# Substitutions in a nanobody against a MoaD/ThiS family protein

The target, from Xylanibacillus composti: MKVMFSANGKLREALKGDVELYIEASSCSLHDAIRLVGEQLQPGQRDLLLDEDQHTVHQHILLAVNDEMVTEDEWLRDGDRISVLMPMAGG

The starting nanobody: QVQLAESGGGLVQAGGSLRLSCAASGRTSNIYYMGWFRQAPGKERDFVAGIIWRSGIIYYADSVKGRFTITRDNYKNTLYLQMDSLKPEDTAVYYCKGLVEDSYTGSYYEVWGQGTLVTVSS

A model of the two together, with the target as the first chain:
């Protein structure tokens, strides 16, 4: 399956733009997809996405799939667009 | 509690192939993720490829996609990296990484192997 991973702010810079994920499966949890993206990041950059225990995203991060707000338990399908949104001060 | 041991590194000519192995031992039932990283001289350690252990979901770094293949043996708790069409820029120490879930807290802790050297001559 192929999904698009998009972020804003410093996380987008760390990822160098949008990331296409080519996953050798027919479905994938958002939790697992986020882990795989996090593994591409250096430890200091990974801390922007994952909390200290490396288990979940930080509580202030908003997750959406195809523009609908979701939790990490969401299941992904081929063609899904994942958005990872860090809160931005004043724009 | 979980130990990782890499093997299979060596010297190979450009265009050649190598297969790395990472054997996990100990309390392996809590392994969530295993992956390969590499560190070339003077560079940071970079992601190569990884797998979510239970589901079998695999992801590759762009630089190795189409040339490297991750496989696993669930029976032996062993991760493999088949490296084909090797280039001099693939020269690095290759490390196996595991993320193991702590059953009490749900947190992951990292486990690393000792590394295995791959040298690709031009």
């Amino acid at each position: 399956m192929k999904v698009m991973f998009s972020a804003n702010g410093k996380l987008r810079e760390a990822l160098k733009g949008d990331v296409e994920l080519y996953i050798e499966a027919s479905s994938c949890s958002l939790h697992d997809a986020i882990r795989l993206v996090g593994e591409q990041l250096q430890p200091g950059q990974r801390d922007l996405l994952l909390d200290e225990d490396q288990h979940t995203v930080h509580q202030h991060i908003l997750l959406a799939v195809n523009d609908e707000m979701v939790t990490e338990d969401e299941w992904l399908r081929d063609g899904d667009r994942i958005s990872v949104l860090m809160p931005m001060a004043g724009g | 509690q979980v130990q990782l041991a890499e093997s299979g590194g060596g010297l190979v000519q450009a265009g050649g192939s190598l297969r790395l192995s990472c054997a996990a031992s100990g309390r392996t039932s809590n392994i969530y993720y295993m992956g390969w990283f590499r560190q070339a001289p003077g560079k940071e350690r970079d992601f190569v490829a990884g797998i979510i252990w239970r589901s079998g979901i695999i992801y590759y770094a762009d630089s190795v996609k189409g040339r490297f293949t991750i496989t696993r043996d669930n029976y032996k708790n062993t991760l493999y990296l088949q490296m084909d069409s090797l280039k001099p820029e693939d020269t690095a120490v290759y490390y196996c990484k595991g993320l193991v879930e702590d059953s009490y807290t749900g947190s992951y802790y990292e486990v690393w192997g000792q590394g295995t050297l791959v040298t690709v001559s031009s």

The site centres on a helical face of the target bearing His31, Asp32, Arg35, Leu36, Glu39 and Gln40. Around it lie Arg46, the Leu21 to Ile23 strand, and loops containing Glu24, Cys28, Gln42 and Asp53 to His55.

All structures and binding effects here are model predictions, not experimental findings. Substitutions are in the binder, numbered sequentially rather than by an antibody scheme. Each variant is compared with the reference, the best design so far.

## Tryptophan in place of Tyr32

Does binding drop with tryptophan in place of Tyr32? Yes, a steep fall is predicted. This CDR1 tyrosine lies against target His31, Asp32 and Arg35, hydrogen-bonding to the histidine and aspartate. The variant has no reliable pose, perhaps because the larger ring cannot reproduce that fit.

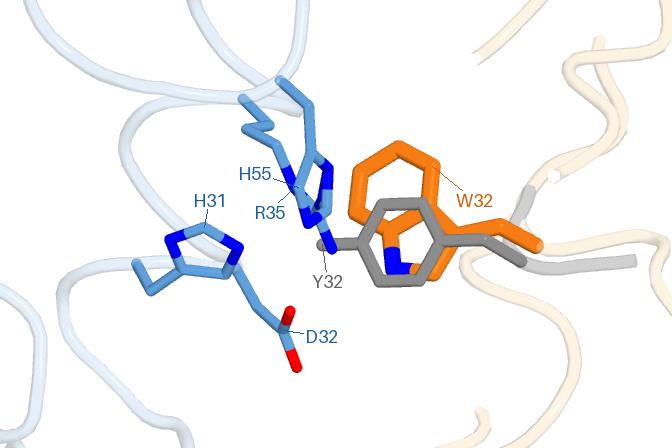
Tryptophan in place of Tyr32 near target His31, Asp32 and Arg35, with the old side chain gray, the new orange and the target blue. Here and below, any dashes link polar atoms that lie close in one sampled model; the discussion ignores those that don't recur across predictions.

## Arginine in place of Tyr32, leucine in place of Ile57

Is binding stronger or weaker with this pair? Much weaker, the model predicts, with no dependable placement. Arginine removes the ring and brings positive charge toward target Arg35. Leucine reshapes a CDR2 contact with target Ile23 and Cys28. Their effects cannot be separated.

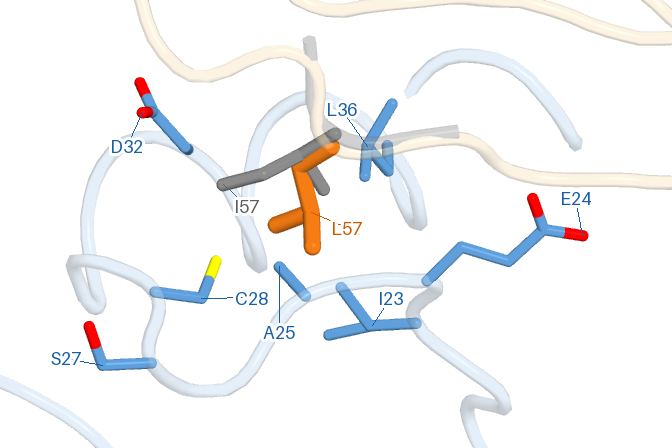
Leucine in place of Ile57, overlaid on the reference pose near target Ile23 and Cys28.

## Lysine in place of Ile58

What verdict does lysine in place of Ile58 earn? Neutral: predicted binding is about flat. Either side chain only grazes target Tyr22, Ile23 and Glu24, which probably explains the tolerance. Binder Ile52 loses contact with target Arg35 at no evident cost.

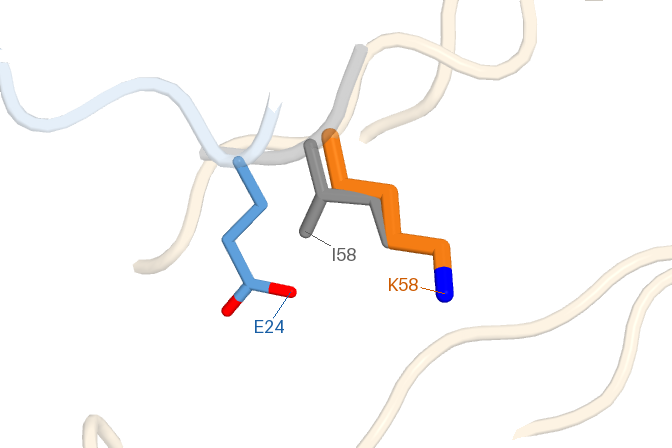
Lysine in place of Ile58 near target Glu24.

## Lysine in place of Ile57, asparagine in place of Ser107

Is there a binding penalty here? Yes, a large predicted one, and the pose becomes uncertain. Lysine puts charge where Ile57 meets nonpolar target Ile23 and Cys28, a plausible mismatch. Asparagine could also disturb the CDR3 serine's hydrogen bond to target Asp53.

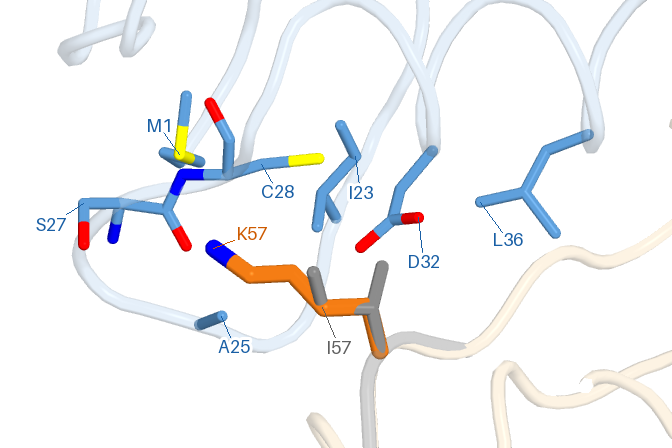
Lysine in place of Ile57, overlaid on the reference pose near target Ile23, Cys28 and Leu36.

## Threonine in place of Tyr32

Is threonine in place of Tyr32 worth having? Probably not: binding is predicted to fall sharply, with no trustworthy pose. Threonine keeps a hydroxyl but is probably too short to span target His31, Asp32 and Arg35. Tryptophan also fares badly, so exact fit seems to matter.

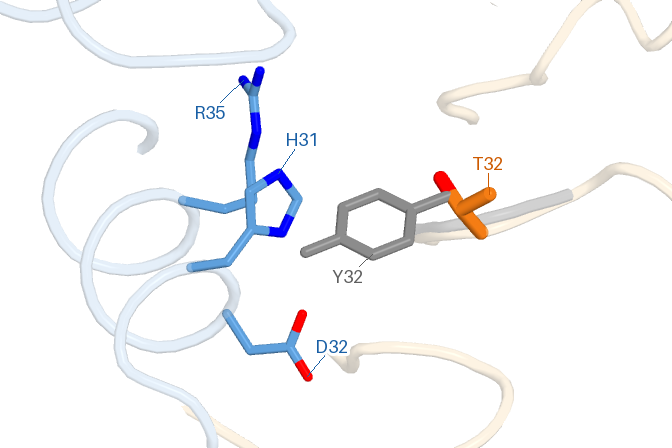
Threonine in place of Tyr32, overlaid on the reference pose near target His31, Asp32 and Arg35.

## Leucine in place of Tyr33, valine in place of Ile58

Does this pair lower binding? No, predicted binding rises. Tyr33 rests on target Leu36 and Glu39, whereas leucine rests on Arg35 and Glu39, possibly suiting their hydrocarbon stems. Val58 just brushes target Tyr22, and binder Ile52 and Leu99 lose contact with target Arg35. Neither substitution can be credited alone, and both enter the reference.

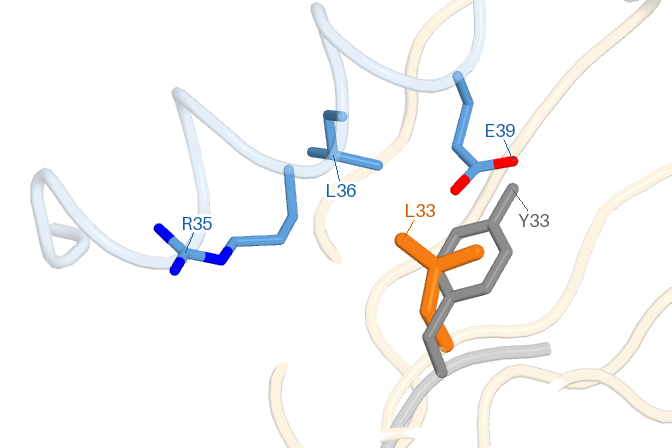
Leucine in place of Tyr33 near target Arg35, Leu36 and Glu39.

## Methionine in place of Ser107

Stronger or weaker with methionine in place of Ser107? Weaker, by prediction. Serine now scarcely reaches target Asp53, while methionine presses against it, probably a poor match for a charged group. Elsewhere, binder Tyr32 gains a hydrogen bond to target His31 but loses packing on Asp32, and binder Glu44 replaces Asp46 in bonding to target Gln42.

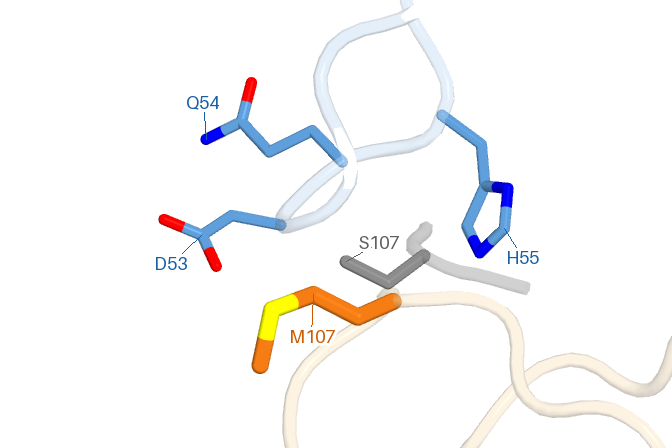
Methionine in place of Ser107 near target Asp53, Gln54 and His55.

## Leucine in place of Tyr108, aspartate in place of Glu110

What is the verdict on these CDR3 substitutions? Unfavourable: modelled binding goes down. Tyr108 hydrogen-bonds to target His31 and lies against His31 and His55, while leucine only skims Arg35 and His55. Aspartate keeps the salt bridge to target Arg46, so the missing tyrosine is the likelier cause, though untested alone.

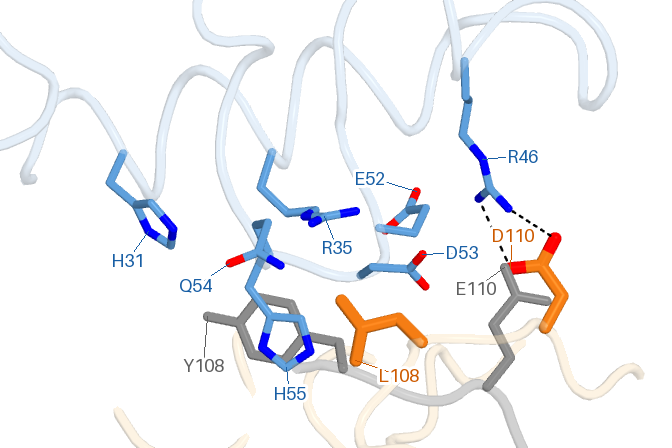
Leucine in place of Tyr108 and aspartate in place of Glu110 near target His31, Arg46 and His55.

## Arginine in place of Tyr32, alanine in place of Leu99

Any penalty from this combination? Yes, a heavy one is predicted, with no settled pose. Leu99 in CDR3 hardly meets target Glu39, so losing the tyrosine's contacts with target His31, Asp32 and Arg35 may matter more. Alanine could still contribute.

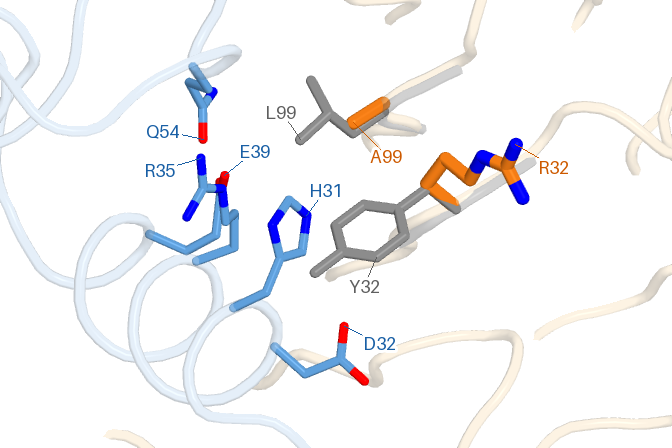
Arginine in place of Tyr32 and alanine in place of Leu99, overlaid on the reference pose near target Asp32, Arg35 and Glu39.

## Methionine in place of Tyr59, glycine in place of Ser107

Are these two worth making? Probably, yes: a gain is predicted. In CDR2, methionine keeps the tyrosine's packing on target Leu21, Leu36 and Gln40, giving up contact with Val19 and a hydrogen bond to Gln40. A flexible nonpolar chain may suit those leucines. Glycine sits lightly by target Asp53 and His55, and binder Lys97 gains packing against target Glu39. Both substitutions are carried forward, their shares unresolved.

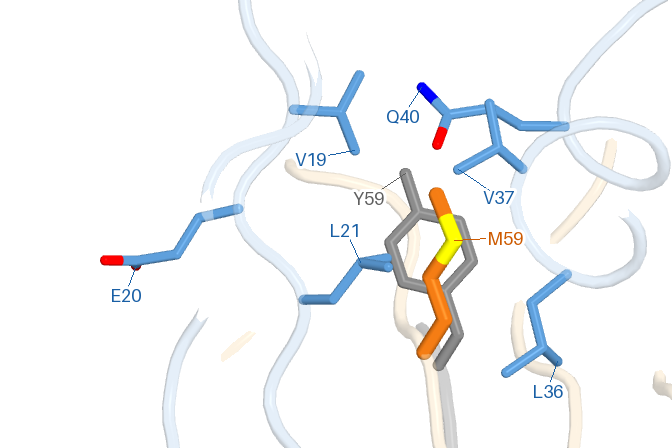
Methionine in place of Tyr59 near target Leu21, Leu36 and Gln40.

## Isoleucine in place of Lys97

Does binding go down with isoleucine in place of Lys97? Yes, predicted binding plunges, and the pose is unreliable. The CDR3 lysine forms a salt bridge with target Glu39 while lying near positive Arg46. Isoleucine removes both attraction and repulsion, and the salt bridge appears to matter more.

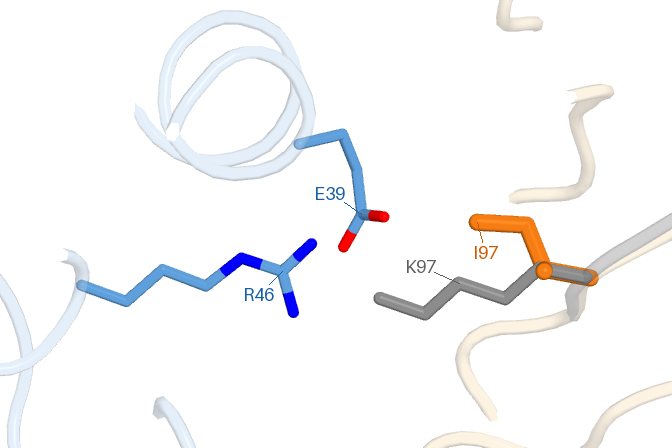
Isoleucine in place of Lys97 near target Glu39 and Arg46.

## Tyrosine in place of Gly50, valine in place of Ile51

Is the result stronger or weaker? Far weaker in the model, which cannot place the binder with confidence. Both original CDR2 residues have only marginal contact with target Leu36, so lost contacts explain little. A ring replacing glycine may crowd the interface, although valine's part is unknown.

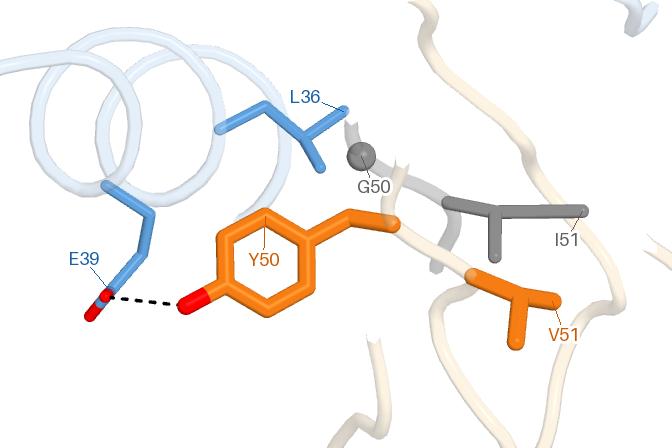
Tyrosine in place of Gly50 and valine in place of Ile51 near target Leu36 and Glu39.

## Glutamate in place of Ser55

What verdict fits glutamate in place of Ser55? Favourable: computed binding goes up. The CDR2 serine has no consistent contact, and glutamate sits near like-charged target Asp32, so local chemistry does not explain the gain. In CDR3, Leu99 gains contact with target His55 and Tyr108 with His31, while Tyr108's backbone hydrogen bond moves from target Asp53 to Gln54. Glu55 joins the reference.

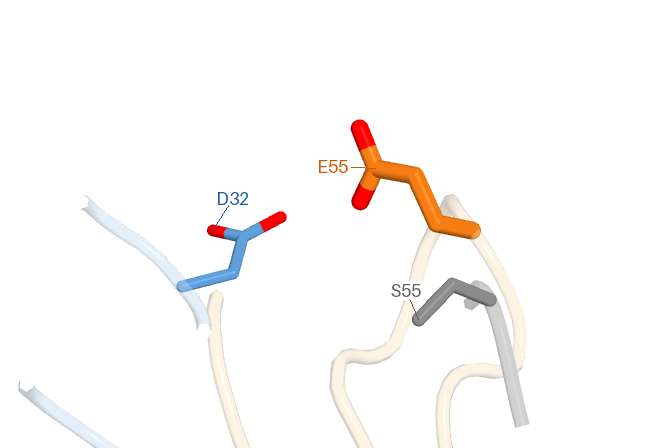
Glutamate in place of Ser55 near target Asp32.

## Phenylalanine in place of Met59, leucine in place of Tyr108

Do these carry a penalty? Yes, a large one is expected. Phenylalanine meets the same target residues as methionine: Leu21, Leu36 and Gln40. Leu108 retains target His55 but loses His31 and the backbone bond to Gln54. The earlier Leu108 variant also declines, casting suspicion there without clearing phenylalanine.

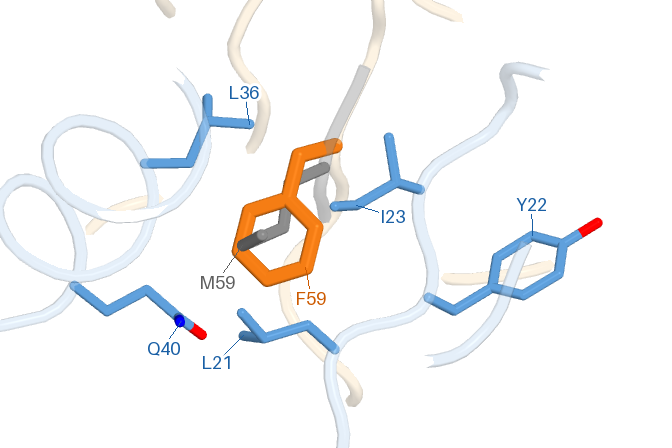
Phenylalanine in place of Met59 near target Leu21, Leu36 and Gln40.

## Glutamate in place of Tyr32, lysine in place of Leu33

Is this charged pair worthwhile? Probably not: predicted binding falls steeply. Binder Glu32 forms a salt bridge with target Arg35, and Lys33 with target Glu39. However, the tyrosine's contacts with target His31 and Asp32 vanish, as does binder Tyr108's hydrogen bond to His31. The new charge pairs apparently cannot compensate.

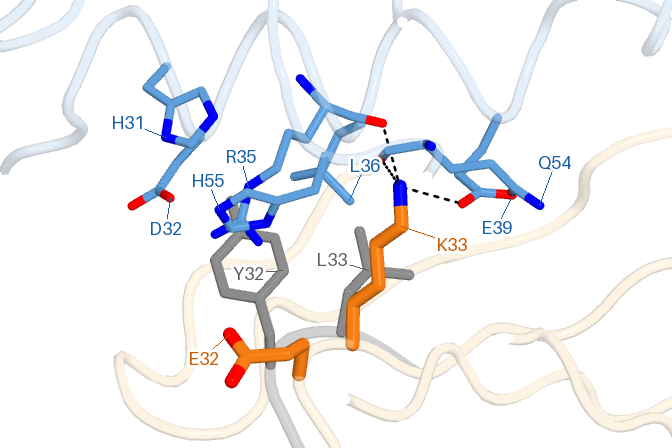
Glutamate in place of Tyr32 and lysine in place of Leu33 near target His31, Asp32, Arg35 and Glu39.

## Alanine in place of Tyr32, phenylalanine in place of Tyr108

Does binding decline with these two? Yes, sharply, according to the prediction. Alanine keeps only a faint contact with target Arg35. Phenylalanine lies against target Gln54 and His55 but, lacking a hydroxyl, no longer bonds to His31. Neither position now holds that histidine, which may explain the fall.

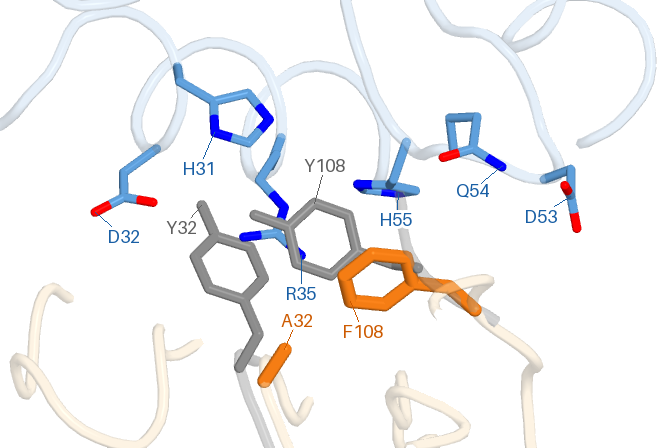
Alanine in place of Tyr32 and phenylalanine in place of Tyr108 near target His31, Arg35 and His55.

## What this target wants from a binder

The best design carries Leu33, Glu55, Val58, Met59 and Gly107. It is predicted to bind far better than the start, with a confidently modelled interface.

Its sequence: QVQLAESGGGLVQAGGSLRLSCAASGRTSNIYLMGWFRQAPGKERDFVAGIIWREGIVMYADSVKGRFTITRDNYKNTLYLQMDSLKPEDTAVYYCKGLVEDSYTGGYYEVWGQGTLVTVSS

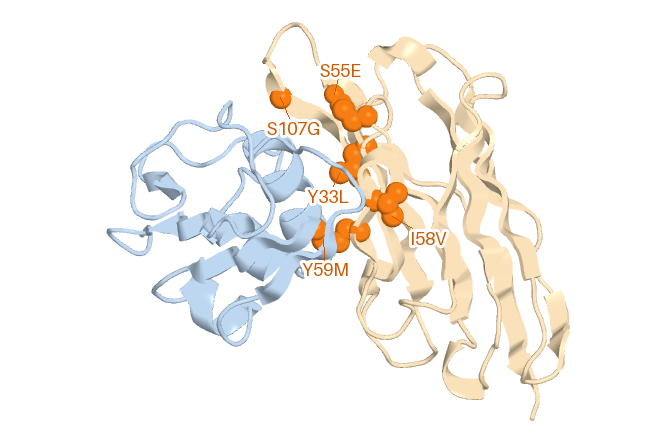
The final complex, with the target pale blue, the binder pale orange and side chains that differ from the start as orange spheres.

The predictions favor keeping binder Tyr32 against target His31, Asp32 and Arg35, and Lys97 paired with target Glu39. Single substitutions support both. Evidence from paired substitutions also favors Tyr108 beside target His31 and His55.

Nonpolar side chains appear to suit the neighbouring surface: binder Leu33 against target Arg35 and Glu39, Ile57 by Ala25 and Cys28, and Met59 on Leu21 and Leu36. An acidic residue at binder position 110 maintains the salt bridge to target Arg46. Glutamate is favored at binder position 55 for unclear reasons, while position 58 tolerates variety.

The predictions argue against replacing Tyr32 or Lys97, and against methionine at 107. More tentatively, they discourage charge at 57, bulk at 50 and giving up Tyr108, even though new contacts may form elsewhere.